# Mutating a nanobody against an Acidobacteriota cupin domain protein

The target is a cupin type-2 domain-containing protein from an Acidobacteriota bacterium.

Target sequence: MSAARLERWDPKDGPPTEKRMMGLMEAEGYEVAVYAYREGTAFPPHEHSQAKCDGVLEGVLRITVGSESWDLGAGDRLYLPAGARHSAQVVGAKTVVSLDGTRW

Starting nanobody (VHH) sequence: QVQLVESGGALVQPGGSLRLSCAASGFTVGDYPSRWYRQAPGKEREWVAGMLISPRNTSYEDSVKGRFTISRDDARNTVYLQMNSLKPEDTAVYYCNVILDGNYWGQGTQVTVSS

Backbone model:
Amino acid sequence: MSAARLERWDPKDGPPTEKRMMGLMEAEGYEVAVYAYREGTAFPPHEHSQAKCDGVLEGVLRITVGSESWDLGAGDRLYLPAGARHSAQVVGAKTVVSLDGTRW
Amino acid sequence: QVQLVESGGALVQPGGSLRLSCAASGFTVGDYPSRWYRQAPGKEREWVAGMLISPRNTSYEDSVKGRFTISRDDARNTVYLQMNSLKPEDTAVYYCNVILDGNYWGQGTQVTVSS
Repeated sequence: MSAARLERWDPKDGPPTEKRMMGLMEAEGYEVAVYAYREGTAFPPHEHSQAKCDGVLEGVLRITVGSESWDLGAGDRLYLPAGARHSAQVVGAKTVVSLDGTRW
Repeated sequence: QVQLVESGGALVQPGGSLRLSCAASGFTVGDYPSRWYRQAPGKEREWVAGMLISPRNTSYEDSVKGRFTISRDDARNTVYLQMNSLKPEDTAVYYCNVILDGNYWGQGTQVTVSS
């Protein structure tokens, strides 16, 4: 059973701005918070009781689920079902601006 | 000691212009996303404009698009909101917001648009 699903931004929708990405994730039923993660930030493996959507507005965030990894750049969203164990880390020197979606 | 200090709010006639400033100290403002919010009496605080770390990556609430411009002067560590074609419904306290390890807010600056 796949735990994670990656969606890339459709360029026909224009650039993936905070307003547009926030609106998309909210329309999908997520409560969204915005975070900034500096170079060197990493999150050890963890899980949530709620389904999650991790979106990236700037920078590159690597998310790992089991043996699979995704490097999320601007417009990318990774959908994690409830209970999916994952870790994350900032890739490179640029700060990541992240949209952290939770579906209750 | 992260601080954000807004200034530039004033009483102005409809059709007029103002430039709001948000002077940041304790951090480099260009390393983080910044936003402007506003709150009119009896209303909830609403997002007005945002700028990501790349200063060309901006977005605006629909009612201000084309009239307001968010920008940044990295040498002065300051974020701006240029407000043109002001309307009475733009009357509000305007707040600067920056996201670091949490949300940081300034004290607000009052904009009043009245004939």

All structures and binding effects described here are computed, not measured. Numbering runs sequentially along each chain, without an antibody scheme, and residues belong to the nanobody unless marked as the target's.

The site combines strands, a helix and neighboring loops. In CDR1, Y32 rests against target R38, P33 meets target V97, and R35 forms a salt bridge with target E18 on the helix. In CDR2, L52 lies against target L57 and E58, I53 covers target T95 and V97, and the backbones of I53 and S54 hydrogen-bond to target E58. CDR3 places I99 against target strand residues V34 and Y35. Framework residues W47, Y60, D62 and K65 surround target K19, with D62 supplying a salt bridge.

Each variant is built on, and compared with, the best design so far, called the baseline.

## P33V+S59D

Per the model, P33V+S59D probably enhances recognition of the target. In CDR1, valine keeps proline's contact with target V97. In CDR2, S59 only grazes the target, whereas D59 hydrogen-bonds to target T17 and rests against target K19, a plausible neighbor for an acid. D31 also gains a hydrogen bond to target T95. The two contributions cannot be separated, and both mutations enter the baseline.

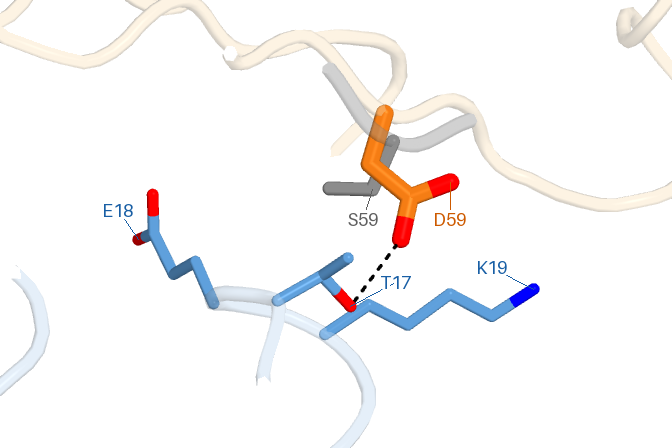
S59D is shown near target T17, E18 and K19, with the old side chain gray, the new one orange and target residues blue. Here and below, any dashes link polar atoms that lie close in one sampled model; the discussion ignores those that don't recur across predictions.

## D31I+S54G

Upon D31I+S54G, the complex is predicted to form far less readily, and no reliable binding geometry emerges. Isoleucine cannot make the side-chain hydrogen bond from D31 to target T95, while glycine may loosen the CDR2 backbone that holds target E58. The baseline stands.

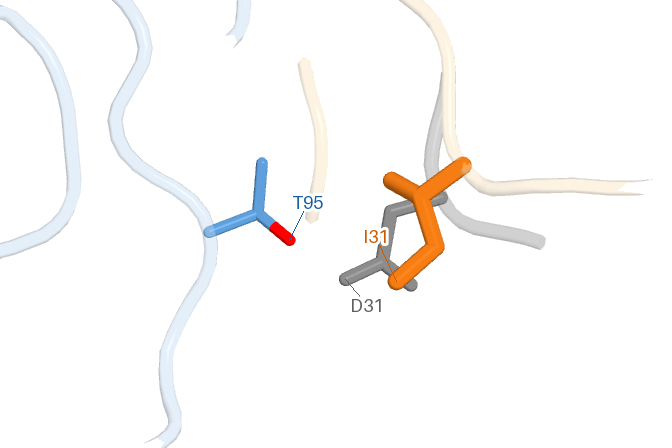
D31I is shown beside target T95.

## S54D+I99P

Consider S54D+I99P, which is expected to hurt binding. I99 lies against target V34 and Y35, but proline only brushes the valine, probably leaving this nonpolar patch poorly covered. D54 keeps the backbone hydrogen bond to target E58 while bringing a like charge near it. D31 trades target T95 for a salt bridge with target R38. Neither mutation is kept.

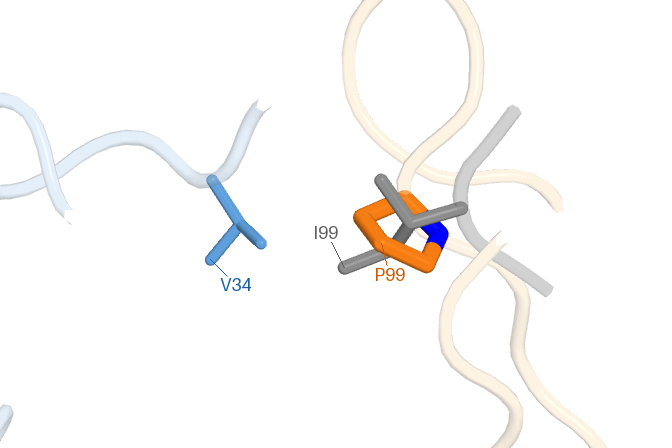
I99P is shown near target V34, with the old binder laid onto the new pose.

## S54G+D59N

By the model's estimate, S54G+D59N probably impairs recognition severely. Asparagine removes the charge of D59 beside target T17 and K19, and glycine adds flexibility next to target E58. Both variants containing S54G lack a dependable pose, which casts suspicion on glycine without isolating it. The baseline is unchanged.

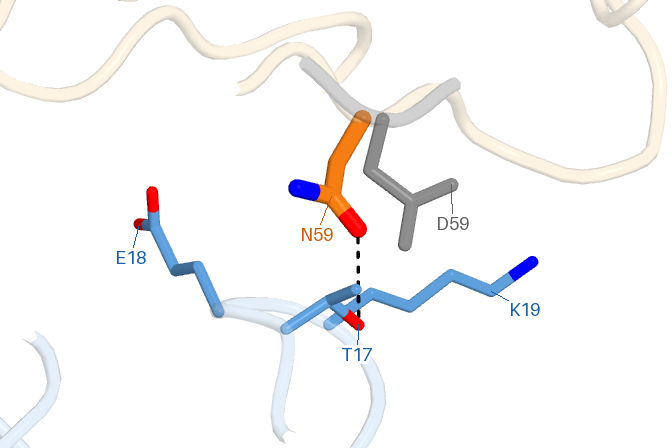
D59N is shown with target T17, E18 and K19.

## R35N+S54D

With R35N+S54D, the modelled complex forms much less readily. Asparagine is short and neutral, so the salt bridge from CDR1 to target E18 dwindles to a glancing contact. D54 retains its backbone bond to target E58, while D31 loses target T95. The missing charge pair is a likely cause, and the variant is dropped.

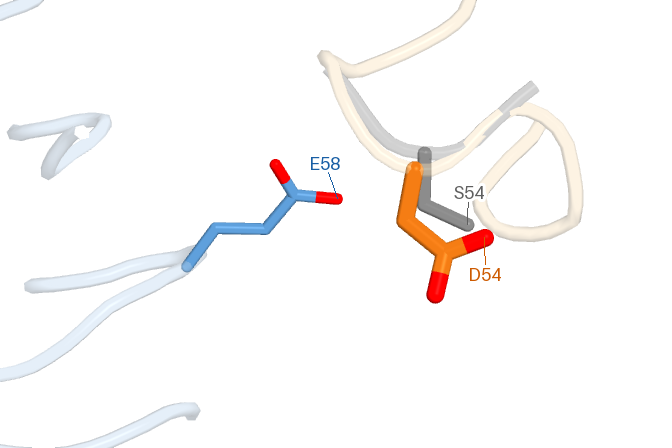
S54D is shown beside target E58.

## I53R+D59M

Next comes I53R+D59M, predicted to hurt binding badly. Arginine puts a long, charged side chain where I53 covers target T95 and V97, and methionine gives up the carboxylate that bonds to target T17. Either CDR2 change could be responsible, since the variant cannot be placed with confidence. The baseline stays.

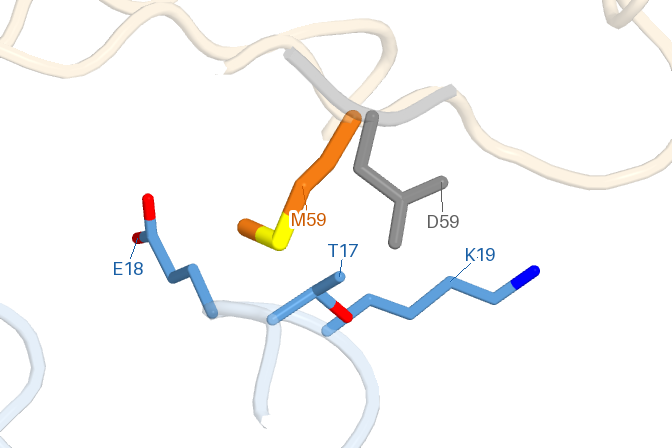
D59M is shown near target T17, E18 and K19, with the variant laid onto the earlier design's pose.

## L52P+I99V

The model suggests that L52P+I99V greatly impairs recognition, and it finds no convincing pose. Proline removes the leucine that meets target L57 and E58 and may distort CDR2. Valine shortens the reach of CDR3 toward target V34 and Y35. Remaining nonpolar is apparently not enough for this pair, which is discarded.

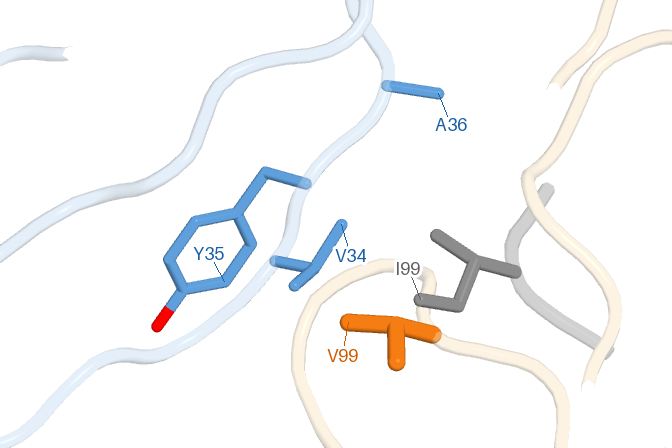
I99V is shown with target V34, Y35 and A36.

## D31H+I53Q

Upon D31H+I53Q, the complex is expected to form far less readily. Q53 adds hydrogen bonds to target E58 and the backbone of target T95, but gives up isoleucine's contact with target V97. H31 loses aspartate's bond to target T95, and N57 loses one to target E58. New polar contacts must pay for displacing water, so they may not offset these losses. The baseline holds.

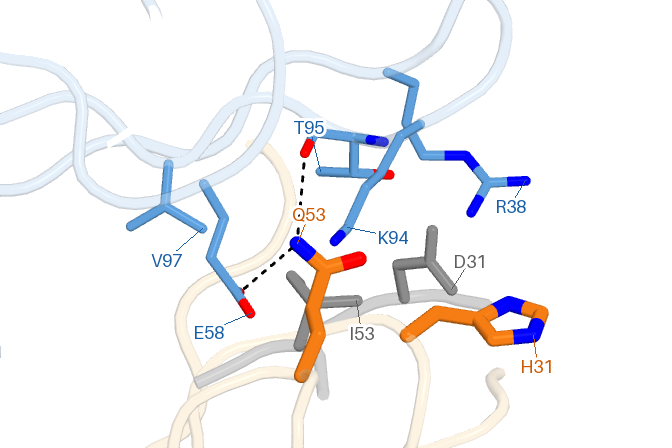
I53Q and D31H are shown with target R38, E58, K94, T95 and V97.

## D31E+L52N

Take D31E+L52N, which is computed to weaken binding sharply. Glutamate preserves the charge of D31, but its extra length may misalign the bond to target T95. Asparagine is close to leucine in size yet offers a polar amide to target L57. No trustworthy pose is available to test either explanation, and the variant is set aside.

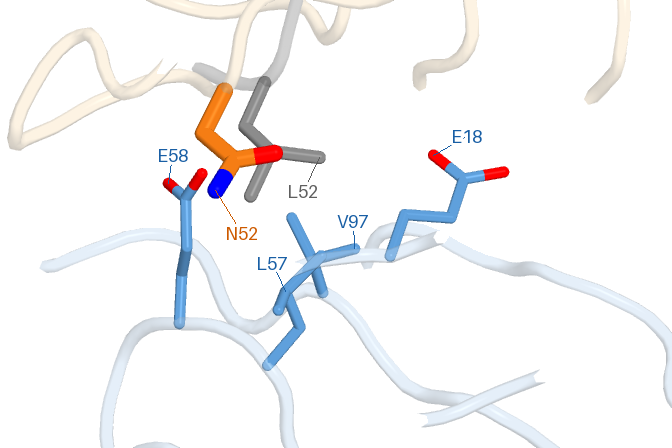
L52N is shown with target E18, L57, E58 and V97.

## R35F+L100I

Per the model, R35F+L100I probably damages recognition heavily, leaving the pose uncertain. Phenylalanine cannot replace the salt bridge from R35 to target E18. L100 in CDR3 only skims target A36, so the arginine seems the larger loss. The baseline remains in place.

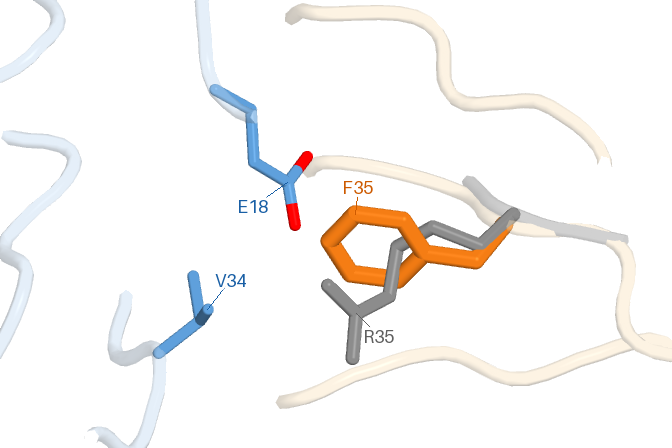
R35F is shown near target E18 and V34, with the variant laid onto the earlier design's pose.

## R35S+I53F

With R35S+I53F, the predicted complex forms much less readily and has no well-defined arrangement. Serine lacks the charge and reach to pair with target E18, while a rigid phenyl ring may crowd the space that I53 occupies at target T95 and V97. Neither mutation is carried forward.

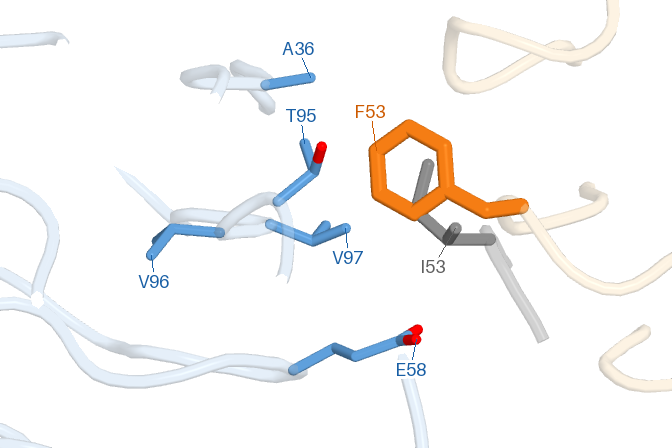
I53F is shown with target A36, E58, T95, V96 and V97.

## S54D+D59S

Now consider S54D+D59S, which is predicted to help binding. Position 59 returns to serine, exchanging the hydrogen bond to target T17 for one to the backbone of target K19. D54 keeps its backbone bond to target E58 despite their like charges.

D31 loses target T95, but other contacts develop: R35 meets target V34, L100 settles against target A36, and D101 forms a backbone-to-backbone hydrogen bond with that alanine. This closer fit along the strand may explain the gain. S54D also appears in two earlier setbacks, so its partner mutation evidently matters. The new baseline is the starting design plus P33V+S54D.

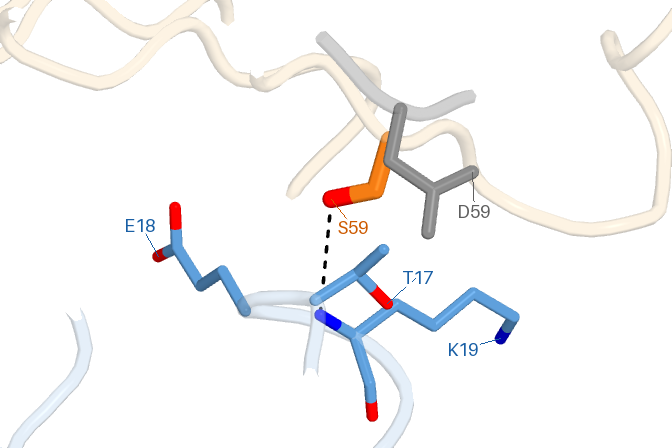
D59S is shown with target T17, E18 and K19.

## I53S+D101G

According to the model, I53S+D101G probably impairs recognition severely. In CDR3, glycine loses both the salt bridge from D101 to target R38 and the backbone bond to target A36. S53 preserves its backbone bond to target E58, although N57 lets go of that residue. The CDR3 losses offer the clearest explanation, but the smaller, polar residue at 53 may contribute. The baseline is retained.

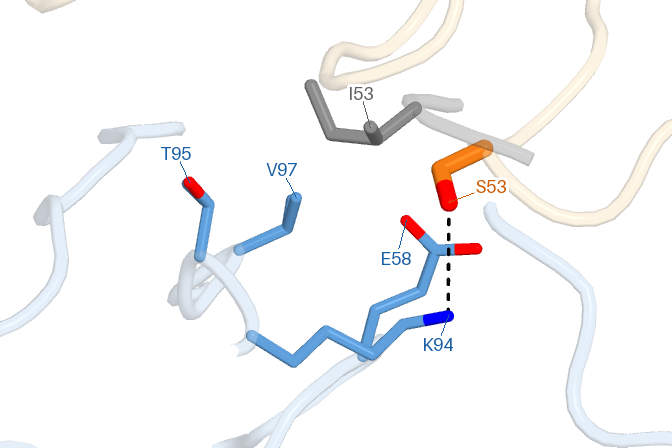
I53S is shown with target E58, K94, T95 and V97.

## Y32W+L100I

Upon Y32W+L100I, the complex is predicted to form more readily. Y32 has only a marginal contact with target R38, and W32 makes no persistent contact at all. L100 lies against target A36 and R38, whereas I100 hydrogen-bonds to the arginine through its backbone.

D101 loses its bonds to target A36 and R38, while D31 gains a backbone bond to target R38 and recovers target T95. The benefit may therefore come indirectly, from a rearrangement of CDR1 and CDR3 around the arginine. Both mutations join the baseline, and neither can be credited alone.

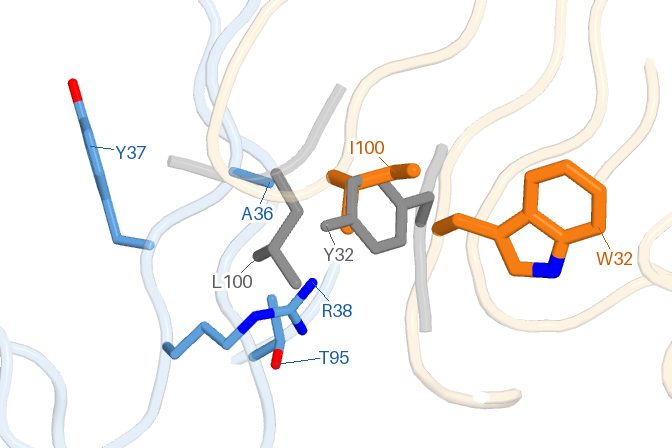
L100I and Y32W are shown with target A36, Y37, R38 and T95.

## D54P+S59R

Turn to D54P+S59R, which is expected to hurt binding greatly. Proline has no backbone amide hydrogen to donate, and the bond from position 54 to target E58 disappears. The nanobody adopts a different pose, in which R59 leaves target T17 and K19 for target L24 and a salt bridge with target E28. That bridge apparently cannot make up for the original fit, and the baseline stands.

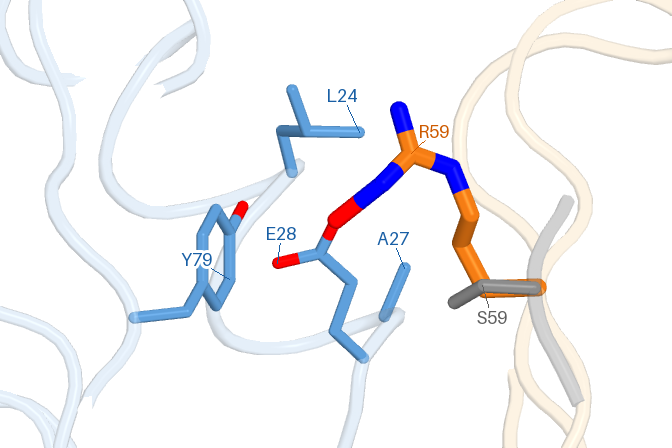
S59R is shown near target L24, A27, E28 and Y79, with the old binder laid onto the new pose.

## R35S+N57Y

The model indicates that R35S+N57Y probably weakens recognition substantially. Serine loses both the salt bridge to target E18 and the contact with target V34. In CDR2, tyrosine rests against target E58 without reproducing asparagine's hydrogen bond, and D31 loses its bond to target R38. Simple contact seems a poor substitute for these polar interactions. The variant is dropped.

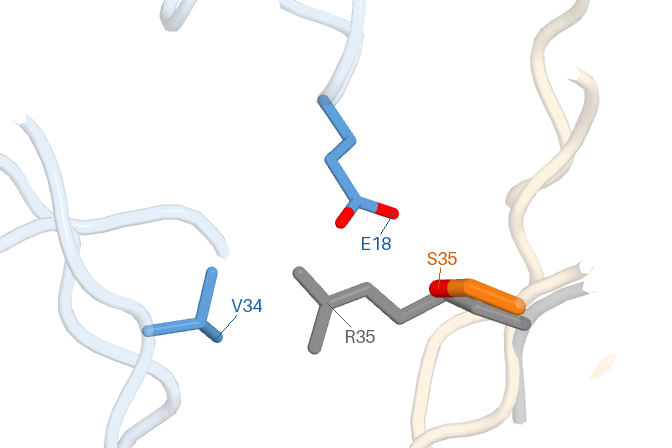
R35S is shown with target E18 and V34.

## R35K+N57W

With R35K+N57W, the computed complex forms far less readily, with no credible pose. Lysine keeps the positive charge but lacks arginine's reach and forked hydrogen-bonding group for target E18. Tryptophan replaces a small partner of target E58 with a bulky ring, so the result does not show that lysine would fail alone. The baseline is unchanged.

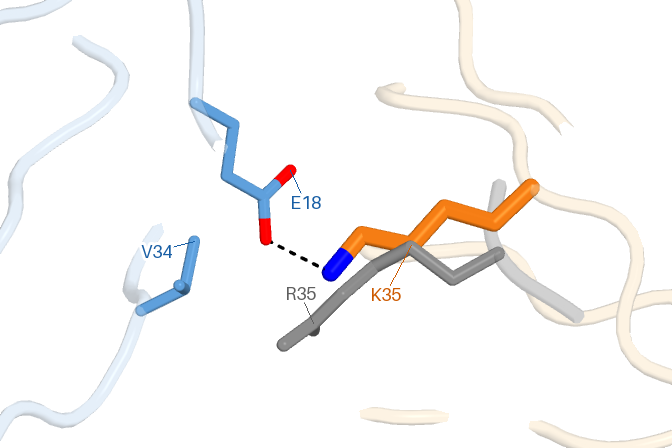
R35K is shown with target E18 and V34.

## D54I+I99F

Consider D54I+I99F, predicted to hurt binding badly. I99 fits against target V34, Y35 and A36, where phenylalanine may be too large. At 54, a branched, nonpolar side chain may disturb the backbone that binds target E58. The pose is too uncertain to distinguish these possibilities, and neither mutation is kept.

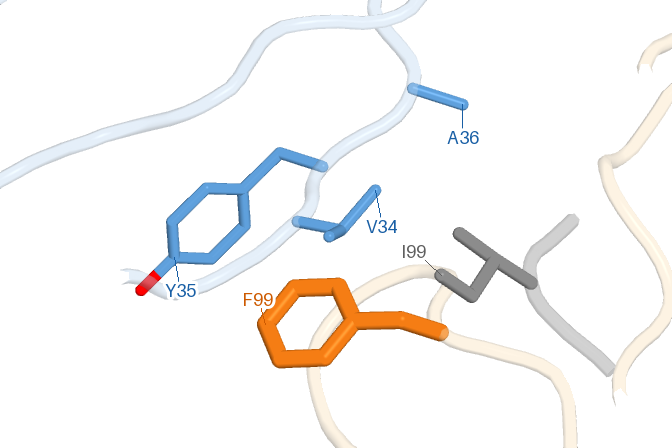
I99F is shown near target V34, Y35 and A36, with the variant laid onto the earlier design's pose.

## L52H+S59K

Per the model, L52H+S59K probably impairs recognition severely. The nanobody shifts: position 52 leaves target L57 and E58 for target G23, L24 and the backbone of R20, while position 59 leaves target T17 and K19 to pair with target E28. As in the S59R variant, a long, basic residue at 59 accompanies a displaced pose, perhaps by favoring this other acid. The baseline stays.

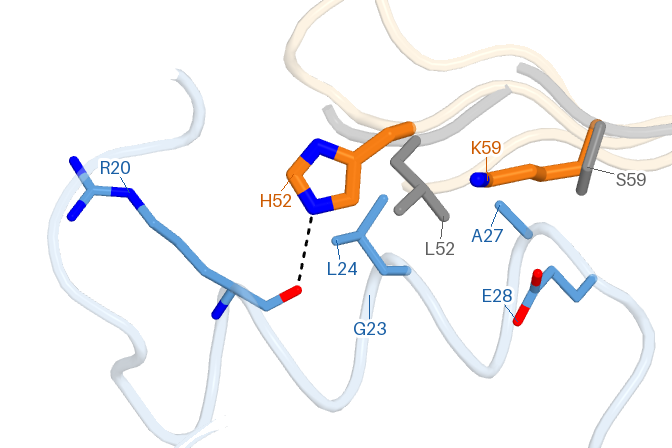
L52H and S59K are shown near target R20, G23, L24, A27 and E28, with the old binder laid onto the new pose.

## The final design and what the target favors

The best design carries Y32W+P33V+S54D+L100I. It is predicted to bind far better than the starting nanobody, and its interface is modelled with confidence.

Final sequence: QVQLVESGGALVQPGGSLRLSCAASGFTVGDWVSRWYRQAPGKEREWVAGMLIDPRNTSYEDSVKGRFTISRDDARNTVYLQMNSLKPEDTAVYYCNVIIDGNYWGQGTQVTVSS

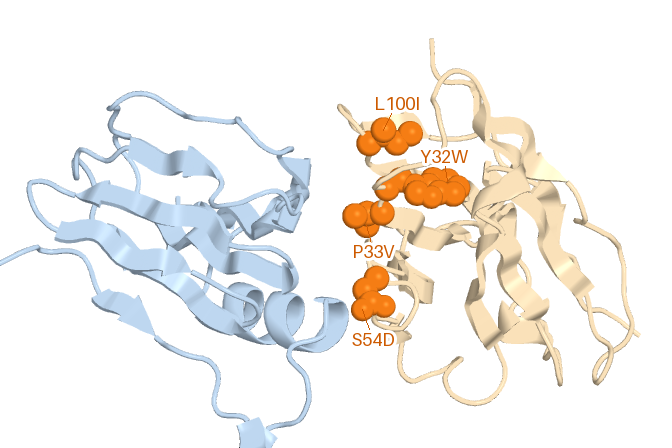
The final complex is shown with the target pale blue, the binder pale orange and side chains that differ from the start as orange spheres.

Because every variant changes two residues, preferences at single positions remain inferences. The predictions favor medium-sized aliphatic side chains over the target's strands: L52 at target L57, V33 and I53 at target V97, and I99 across target V34 to A36.

Around these contacts, they favor well-placed polar groups. R35 pairs with target E18, and every variant replacing it fares far worse. D31 and N57 hydrogen-bond to target T95 and E58, respectively. A small polar residue at 59 suits target T17 and K19, alongside the untested framework residues W47 and D62. Backbone geometry also appears important, since positions 53 and 54 hold target E58, and positions 31 and 100 hold target R38, through their main chains. This may be why aspartate is tolerated at 54 beside another acid.

The predictions argue against removing R35, putting polar residues at 52 or 53, and introducing glycine or proline into the contacting loops. They also disfavor aromatic rings at 53, 57 or 99 and long side chains at 59, even when those offer a new salt bridge.